# Antibody edits against ribosomal protein bS16

A lone tryptophan marks the largely helical site that this antibody Fv faces on bacterial small ribosomal subunit protein bS16. Every structure and outcome here is computed, not measured.

Target: MVKIRLKRMGSKFRPVYKIVAADARAPRDGKIIEALGHYNPKTKELVLNKELVSKWLSLGAKPTDTVTSLLKKQK

Starting antibody: VH: QVQLVQSGAEVRKPGASVTVSCKTSGYTFLTYNIVWVRQAPGQGLEWMGVILTRSDFPYFAQKFKGRVTLTRDTSTSTVFMELSSLRSDDTAIYYCARDYTGSSGGKSKFKIDFWGQGTLVTVSS VL: DIVMTQSPLSLPVTPGEAASISCRSSQSLLLFFGLILLDWYLQKPGQSPQLLIYLVSNRFTGVPHRFSGSGSGTEFTLKISRVEAEDVGVYYCMQKYKGHTFGQGTKVEIK

Predicted starting complex, target first:
């Protein structure tokens, strides 16, 4: 099973996230399958590779609730 | 020229396994995933699964989970589909096809454009 | 699982006449970002399937303009404005929204 989730990056005081496809059985800090974008919660900047996200969703990847909320903001 | 060339016809008894190869040429192997579709005699098309060639990660239709194995060999640009515990209703033509990974490009990149010639697998007692 | 239902399943036509094939999905195929992942394929007698239309209405390279696709939500249509003898075969719609599901096929033949 593959999830689409946030992976924390950056410093402990200025976290920035990658949006990633990862095996649900892998550790949260483990290897990712593919990077799909990034998100800065402070600036609200959200960058997505929409084609790649769409491909993963079509294969049955499950976004977390947080990622689902971010995807709904994109038009 | 883009080509997907499949291995030849196979005959198996129930309970056996079969492997079908799909050798690709004419494009960069890791820019496309490989989809597997089968067609029983006189029937329609049925999706079996896909292998993500860049990550070596397979997805399967629920019907085939546990019986299908998808692997790839990047050095030969070849994908292998193994179907185990064969039954007579697995008699079908098996096709491979390529699907763009979506790593770049626009809407024109969402297509399954080139198909192999098909491999007949016959399962009979 | 998303079920794709085609109509009609058999379509005898006279060359030069128009043909219309419908495909209905059991749920909306509208993905995030406005994409509708629905394709049409033709399988000519004795051949592998070939792509005709992707993303509802985009003709694949080399597909004649007599083929057109349309639709939204759960209802999709393939039209052939003037059927030619080379158009015989079985037409399939396919959704790529969640997994992949083909319709049952529509056999087009010359009567």
């Amino acid at each position: 099973m593959v999830k689409i989730r946030l992976k924390r990056m950056g410093s402990k005081f200025r976290p920035v996230y990658k949006i990633v496809a990862a095996d649900a059985r892998a550790p949260r800090d483990g290897k990712i399958i593919e990077a799909l974008g990034h998100y800065n919660p402070k600036t609200k900047e959200l960058v997505l590779n929409k084609e790649l996200v769409s491909k993963w969703l079509s294969l049955g990847a499950k976004p977390t609730d947080t990622v689902t909320s971010l995807l709904k903001k994109q038009k | 020229q883009v080509q997907l060339v499949q291995s030849g016809a196979e005959v198996r008894k129930p309970g056996a396994s079969v492997t079908v190869s799909c050798k690709t040429s004419g494009y960069t192997f890791l820019t496309y995933n490989i989809v597997w579709v089968r067609q029983a005699p006189g029937q329609g098309l049925e999706w079996m699964g896909v292998i993500l060639t860049r990550s070596d990660f397979p997805y399967f239709a629920q019907k085939f989970k546990g019986r299908v194995t998808l692997t790839r060999d990047t050095s030969t640009s070849t994908v292998f589909m193994e179907l185990s515990s064969l039954r007579s209703d697995d008699t079908a033509i098996y096709y491979c096809a390529r699907d763009y990974t979506g790593s770049s490009g626009g809407k024109s990149k969402f297509k399954i454009d080139f198909w192999g010639q098909g491999t007949l697998v016959t399962v009979s007692s | 699982d998303i079920v794709m239902t085609q109509s009609p399943l058999s379509l005898p036509v006279t060359p030069g006449e128009a043909a219309s094939i419908s495909c209905r999905s059991s749920q909306s195929l509208l993905l995030f970002f406005g994409l509708i992942l629905l394709d049409w394929y033709l399988q000519k007698p004795g051949q592998s399937p070939q792509l005709l239309i992707y993303l509802v209405s985009n003709r694949f390279t080399g597909v004649p303009h007599r083929f057109s696709g349309s639709g939204s939500g759960t209802e999709f249509t393939l039209k052939i404005s003037r059927v030619e003898a080379e158009d015989v075969g079985v037409y399939y719609c396919m959704q790529k929204y969640k997994g992949h599901t083909f319709g049952q096929g529509t056999k087009v033949e010359i009567k």

Residues are numbered sequentially along each chain, not by an antibody convention.

## 1. Heavy-chain Asn33Asp + Ser55Gln + light-chain Phe32Tyr

Asn33 in CDR-H1 has no steady contact, Ser55 in CDR-H2 grazes target Ile33, and Phe32 in CDR-L1 lies against target Leu57, Leu71 and Lys72. Does more polarity help?

Prediction: The mutant comes out ahead in the calculation and becomes the running best. Asp33 forms a salt bridge with target Lys55, Gln55 meets target Ile33 and hydrogen-bonds to Glu34, and Tyr32 keeps the old ring's partners. The polar pairings may explain the gain, but no edit is isolated.

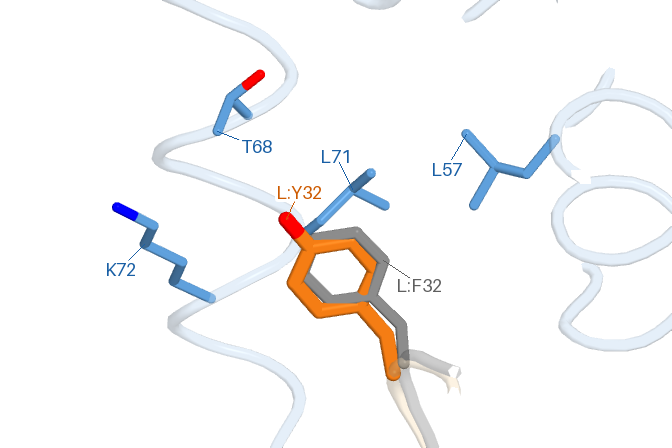
Light-chain Phe32Tyr with target Leu57, Leu71 and Lys72 (old side chain gray, new orange, target blue). Each close-up shows one of several predicted models, with close polar atoms joined by dashes; a bond that most other predictions lack is treated as absent in the text.

## 2. Light-chain Tyr97Met

Tyr97 in CDR-L3 only brushes target Leu57 and Ser58. What does a flexible side chain do here?

Prediction: Predicted binding is essentially unchanged, and the edit is not kept. Methionine is just as peripheral.

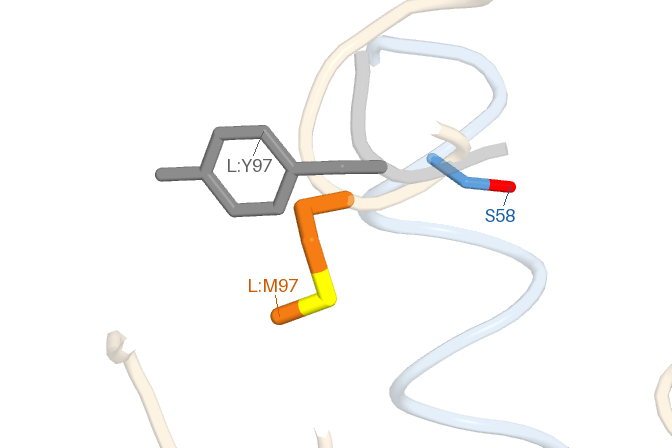
Light-chain Tyr97Met with target Ser58.

## 3. Heavy-chain Ser108Arg + light-chain Phe33Lys + Tyr97Met

Ser108 in CDR-H3 grazes target Glu51, Phe33 in CDR-L1 touches target Leu48, Lys50, Val53, Leu71 and Gln74, and Tyr97 is marginal. How do two added positive charges fare?

Prediction: The calculation finds a near tie, and the running best stays. The pose changes, however: Arg108 has no steady partner, Lys33 skims target Arg25, and Met97 makes a backbone hydrogen bond with target Val2. The tie therefore says little about the original pose.

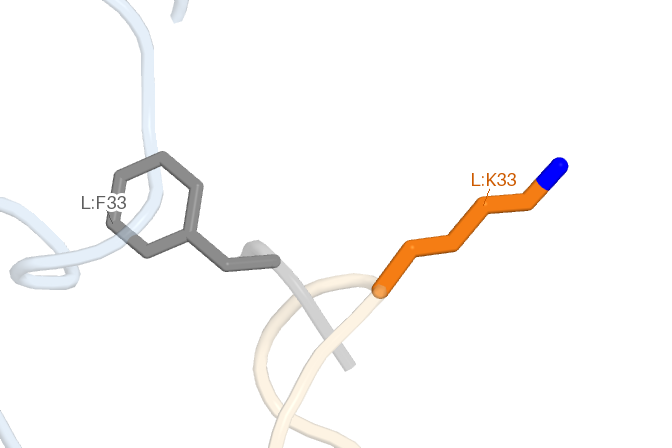
Light-chain Phe33Lys, with the old binder laid onto the new pose and no target residue close enough to draw.

## 4. Heavy-chain Thr101Val

Thr101 in CDR-H3 lightly touches target Leu52 and Lys55. What follows when a methyl replaces its hydroxyl?

Prediction: Predicted binding is greatly improved, giving a new running best. Val101 rests against target Glu51 and Lys55. Charged residues have hydrocarbon stems, and valine probably covers them without the cost of burying a hydroxyl.

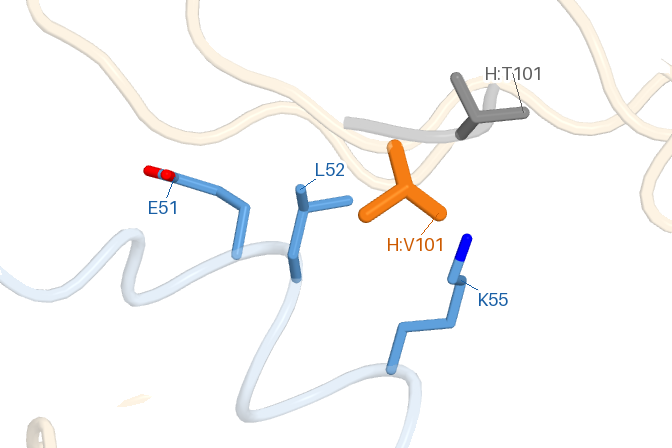
Heavy-chain Thr101Val with target Glu51, Leu52 and Lys55.

## 5. Heavy-chain Leu52Phe

Leu52 in CDR-H2 leans on target Trp56. Is an aromatic ring a better neighbor?

Prediction: The calculation disfavors the mutant, so leucine stays. Phe52 reaches target Lys55 and Leu59 as well as Trp56. The added contacts do not explain the loss, though the ring may fit awkwardly.

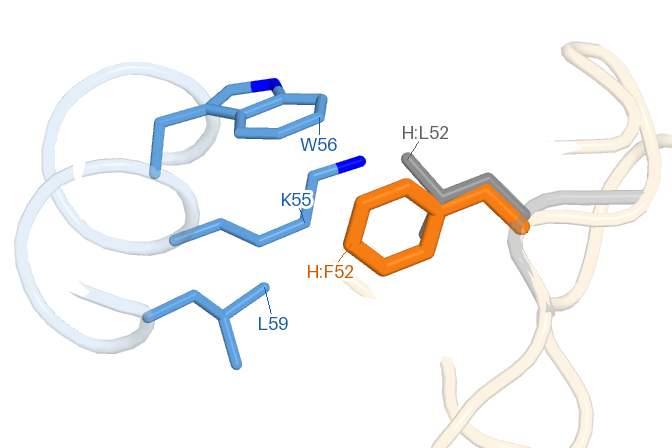
Heavy-chain Leu52Phe with target Lys55, Trp56 and Leu59.

## 6. Light-chain Leu31Phe

Leu31 in CDR-L1 sits against target Ser54. What does the same swap do here?

Prediction: The two designs come out about level in the prediction, and leucine remains. Phe31 adds contact with target Leu57, suggesting room for bulk but little reward.

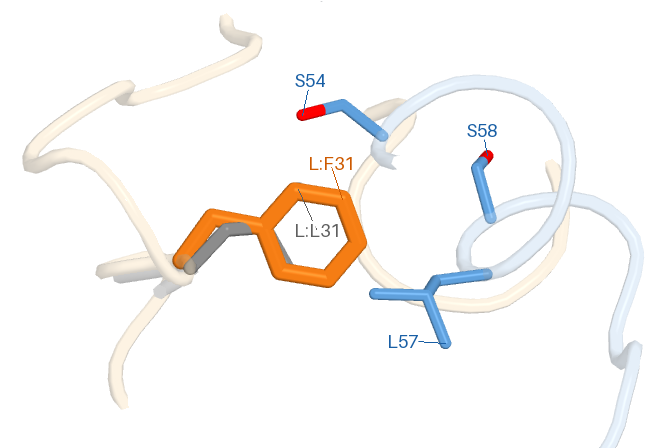
Light-chain Leu31Phe with target Ser54, Leu57 and Ser58.

## 7. Heavy-chain Phe57Tyr + Val101Thr + light-chain Tyr32Phe

Phe57 in CDR-H2 covers target Val2, Ile33 and Trp56, Val101 meets target Glu51 and Lys55, and Tyr32 meets target Leu57 and Leu71. What comes of redistributing hydroxyls?

Prediction: The mutant falls far behind in the prediction and is dropped. Tyr57 gains a hydrogen bond to target Asp23 but leaves Trp56, Thr101 loses target Glu51, and Phe32 keeps both leucines. Given mutant 4, losing valine is the likeliest cause.

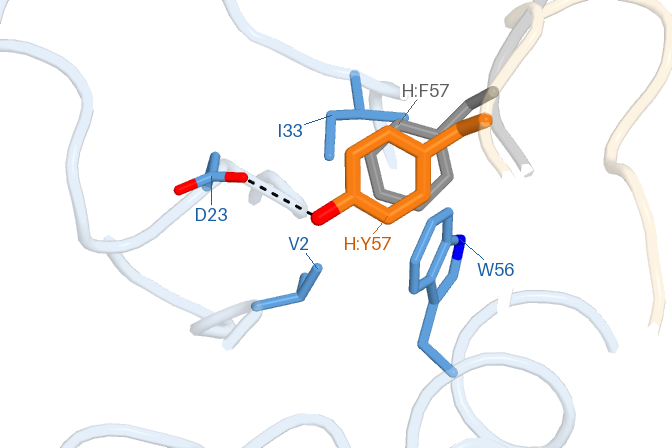
Heavy-chain Phe57Tyr with target Val2, Asp23, Ile33 and Trp56.

## 8. Heavy-chain Ser108Tyr + light-chain Lys96Ile

Ser108 now hydrogen-bonds to target Glu51, while Lys96 in CDR-L3 grazes target Ser58. Do more hydrophobic replacements suit them?

Prediction: Predicted binding is sharply reduced, and neither edit is kept. Tyr108 touches Glu51 without the hydrogen bond, and Ile96 stays marginal. The lost bond may matter, but either edit could be responsible.

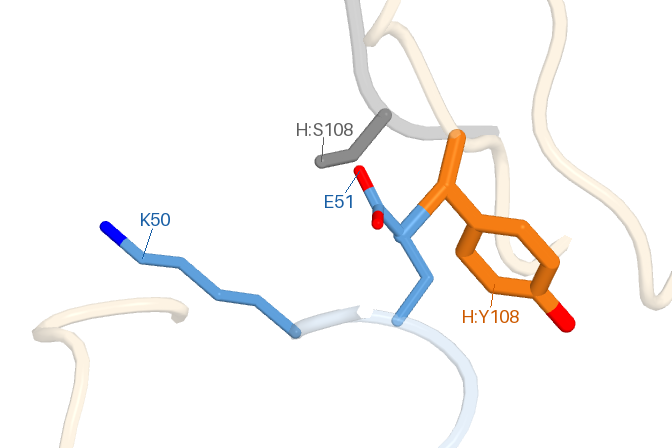
Heavy-chain Ser108Tyr with target Lys50 and Glu51.

## 9. Light-chain Lys96Arg

Lys96 has only that faint contact with target Ser58. Does the kind of positive group matter?

Prediction: The calculation shows no clear preference, so lysine stays. Arg96 likewise skims Ser58, apparently finding no partner for its charge.

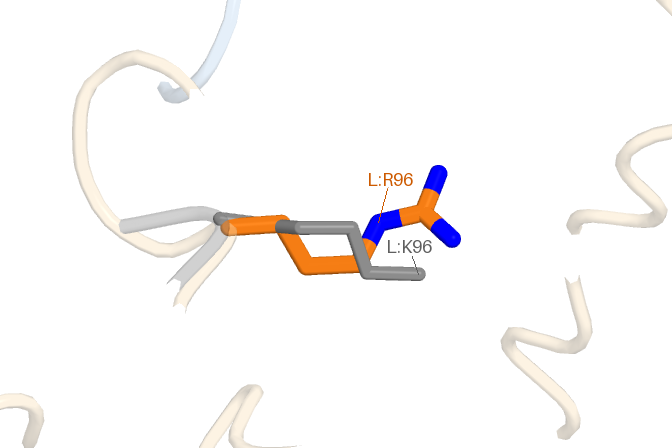
Light-chain Lys96Arg, with no target residue close enough to draw.

## 10. Heavy-chain Leu52Glu + Gly102His

Leu52 contacts target Trp56, and Gly102 in CDR-H3 just reaches target Glu51. How are an acid and an imidazole received?

Prediction: This pair is strongly disfavored by the calculation and discarded. No reliable pose emerges, so new contacts cannot be read. A charge against tryptophan could be costly, as could losing glycine's flexibility.

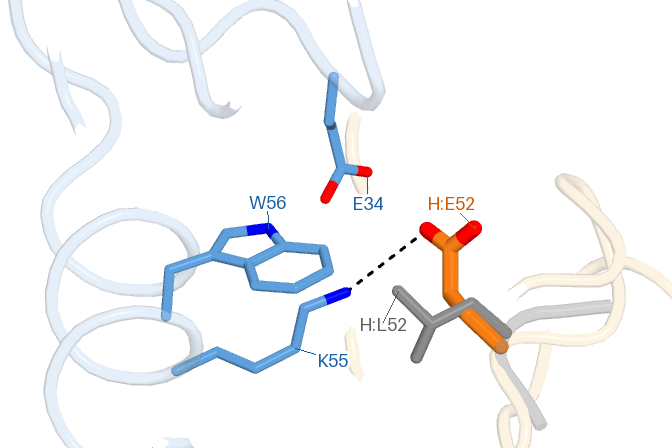
Heavy-chain Leu52Glu with target Glu34, Lys55 and Trp56.

## 11. Heavy-chain Asp33Glu + Gln55His

Asp33 pairs with target Lys55, while Gln55 engages target Ile33 and Glu34. Can related side chains take over?

Prediction: The mutant comes out behind in the prediction and is set aside. Glu33 keeps the salt bridge, and His55 hydrogen-bonds to both Glu34 and the Ile33 backbone. These contacts leave the loss unexplained.

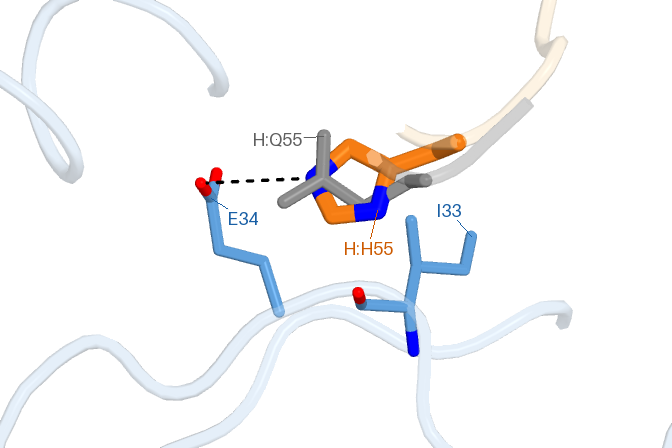
Heavy-chain Gln55His with target Ile33 and Glu34.

## 12. Heavy-chain Val101Gln + light-chain His100Ser

Val101 lies on target Glu51 and Lys55, and His100 in CDR-L3 brushes target Ser58 and Leu59. What do an amide and a hydroxyl bring?

Prediction: Predicted binding is much reduced, leaving the running best in place. Gln101 only grazes target Leu52 and Lys55, and Ser100 has no lasting contact. This fits a nonpolar preference at heavy-chain 101, although the serine may contribute.

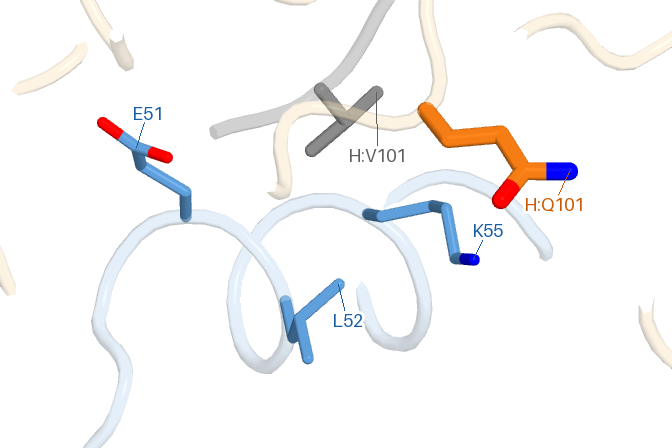
Heavy-chain Val101Gln with target Glu51, Leu52 and Lys55.

## 13. Heavy-chain Tyr59Val + Asp99Glu

Tyr59 in CDR-H2 touches target Leu59 and hydrogen-bonds to its backbone, while Asp99 in CDR-H3 currently lacks a steady partner. What happens when one shrinks and the other lengthens?

Prediction: The calculation favors this mutant, which becomes the running best. Val59 still touches Leu59, without the hydrogen bond, and Glu99 remains unpaired. Elsewhere, heavy-chain Val101 gains target Leu52, heavy-chain Phe110 trades target Glu51 for Lys55, and light-chain Tyr32 regains target Lys72. The benefit may be indirect and cannot be assigned to either edit.

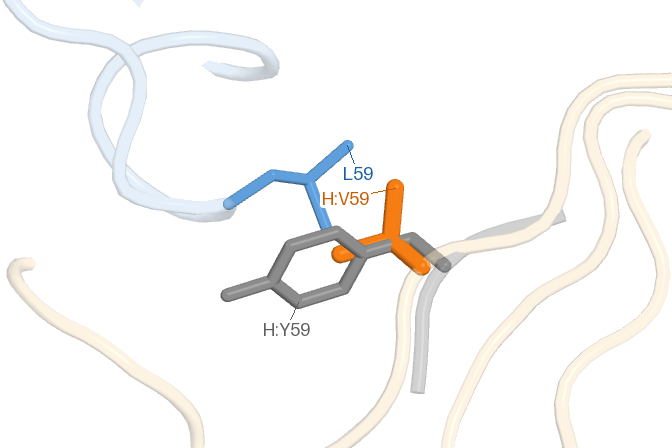
Heavy-chain Tyr59Val with target Leu59.

## 14. Heavy-chain Phe57Tyr + Val59Tyr + light-chain Leu31Asn

Phe57 covers target Val2, Ile33 and Trp56, Val59 meets target Leu59, and Leu31 meets target Ser54. Do extra hydrogen-bonding groups pay?

Prediction: Little separates the designs in the calculation, and nothing is carried forward. Tyr57 keeps the same partners, Tyr59 restores the bond to the Leu59 backbone, and Asn31 bonds to Ser54. These bonds may merely replace ones to water.

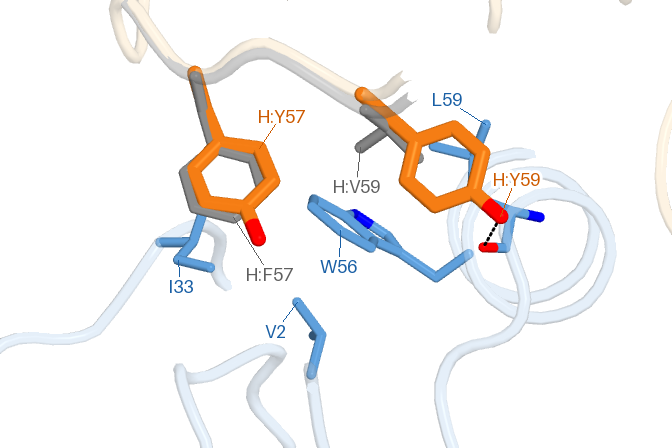
Heavy-chain Phe57Tyr + Val59Tyr with target Val2, Ile33, Trp56 and Leu59.

## 15. Heavy-chain Asp33Pro

Asp33 holds the salt bridge with target Lys55. Can proline stand in?

Prediction: Predicted binding is reduced, so aspartate stays. Pro33 makes no steady contact. The lost charge pairing is a plausible cause, though proline also constrains the backbone.

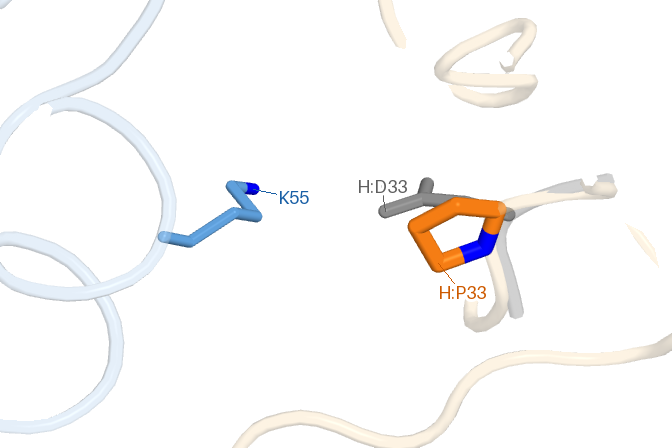
Heavy-chain Asp33Pro with target Lys55.

## 16. Heavy-chain Phe110Ile + light-chain Tyr97Met

Phe110 in CDR-H3 rests on target Ser54 and Lys55, and Tyr97 grazes target Leu57 and Ser58. Are their rings needed?

Prediction: Computed binding is about the same, and neither edit is adopted. Ile110 shifts to target Glu51 while Met97 remains peripheral, so neither ring seems essential.

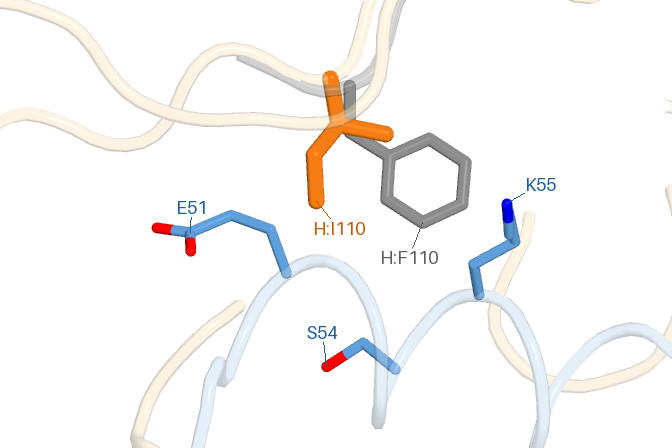
Heavy-chain Phe110Ile with target Glu51, Ser54 and Lys55.

## 17. Heavy-chain Phe57Tyr + light-chain Tyr32Phe

Phe57 touches target Val2, Ile33 and Trp56, and Tyr32 touches target Leu57, Leu71 and Lys72. Does it matter which ring carries the hydroxyl?

Prediction: The calculation gives roughly a draw, and the running best stands. Tyr57 adds a hydrogen bond to target Asp23, while Phe32 loses Leu57. This supports Val101Thr as the main liability in mutant 7.

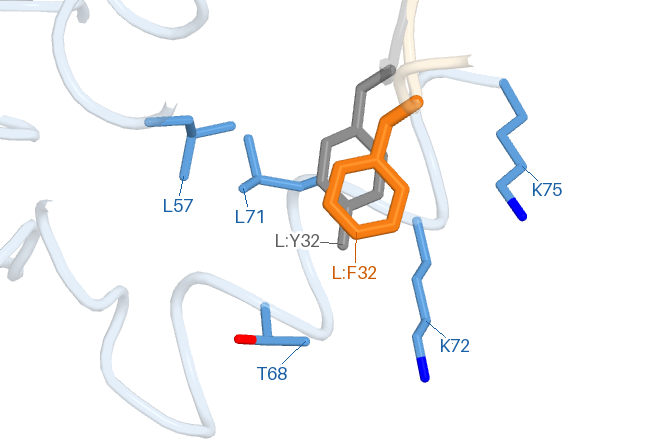
Light-chain Tyr32Phe with target Leu57, Leu71 and Lys72.

## What does this target want?

The overall best is mutant 13, far ahead of the start in the prediction. It carries heavy-chain Asn33Asp + Ser55Gln + Tyr59Val + Asp99Glu + Thr101Val and light-chain Phe32Tyr.

Final antibody: VH: QVQLVQSGAEVRKPGASVTVSCKTSGYTFLTYDIVWVRQAPGQGLEWMGVILTRQDFPVFAQKFKGRVTLTRDTSTSTVFMELSSLRSDDTAIYYCAREYVGSSGGKSKFKIDFWGQGTLVTVSS VL: DIVMTQSPLSLPVTPGEAASISCRSSQSLLLYFGLILLDWYLQKPGQSPQLLIYLVSNRFTGVPHRFSGSGSGTEFTLKISRVEAEDVGVYYCMQKYKGHTFGQGTKVEIK

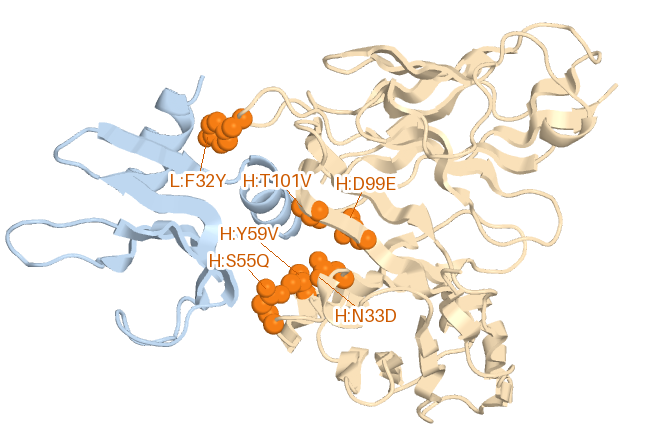
The final complex, with the target pale blue, the binder pale orange and side chains that differ from the start as orange spheres.

The predictions most clearly favor a small nonpolar valine at heavy-chain 101, against target Glu51, Leu52 and Lys55. They also favor aspartate at heavy-chain 33 for target Lys55, and leucine at heavy-chain 52 for target Trp56. Less directly, they support heavy-chain Gln55 and Ser108 as hydrogen-bond partners for target Glu34 and Glu51.

Aromatic rings at heavy-chain 57 and light-chain 32 and 33 cover the flanking hydrophobic patches in the model, and the first two appear to accept either phenylalanine or tyrosine. Light-chain 31 and 97 look tolerant.

The calculations argue against polar side chains at heavy-chain 101, phenylalanine at heavy-chain 52 and proline at heavy-chain 33, and more tentatively against a charge facing target Trp56. Extra contacts alone do not reliably improve predicted binding.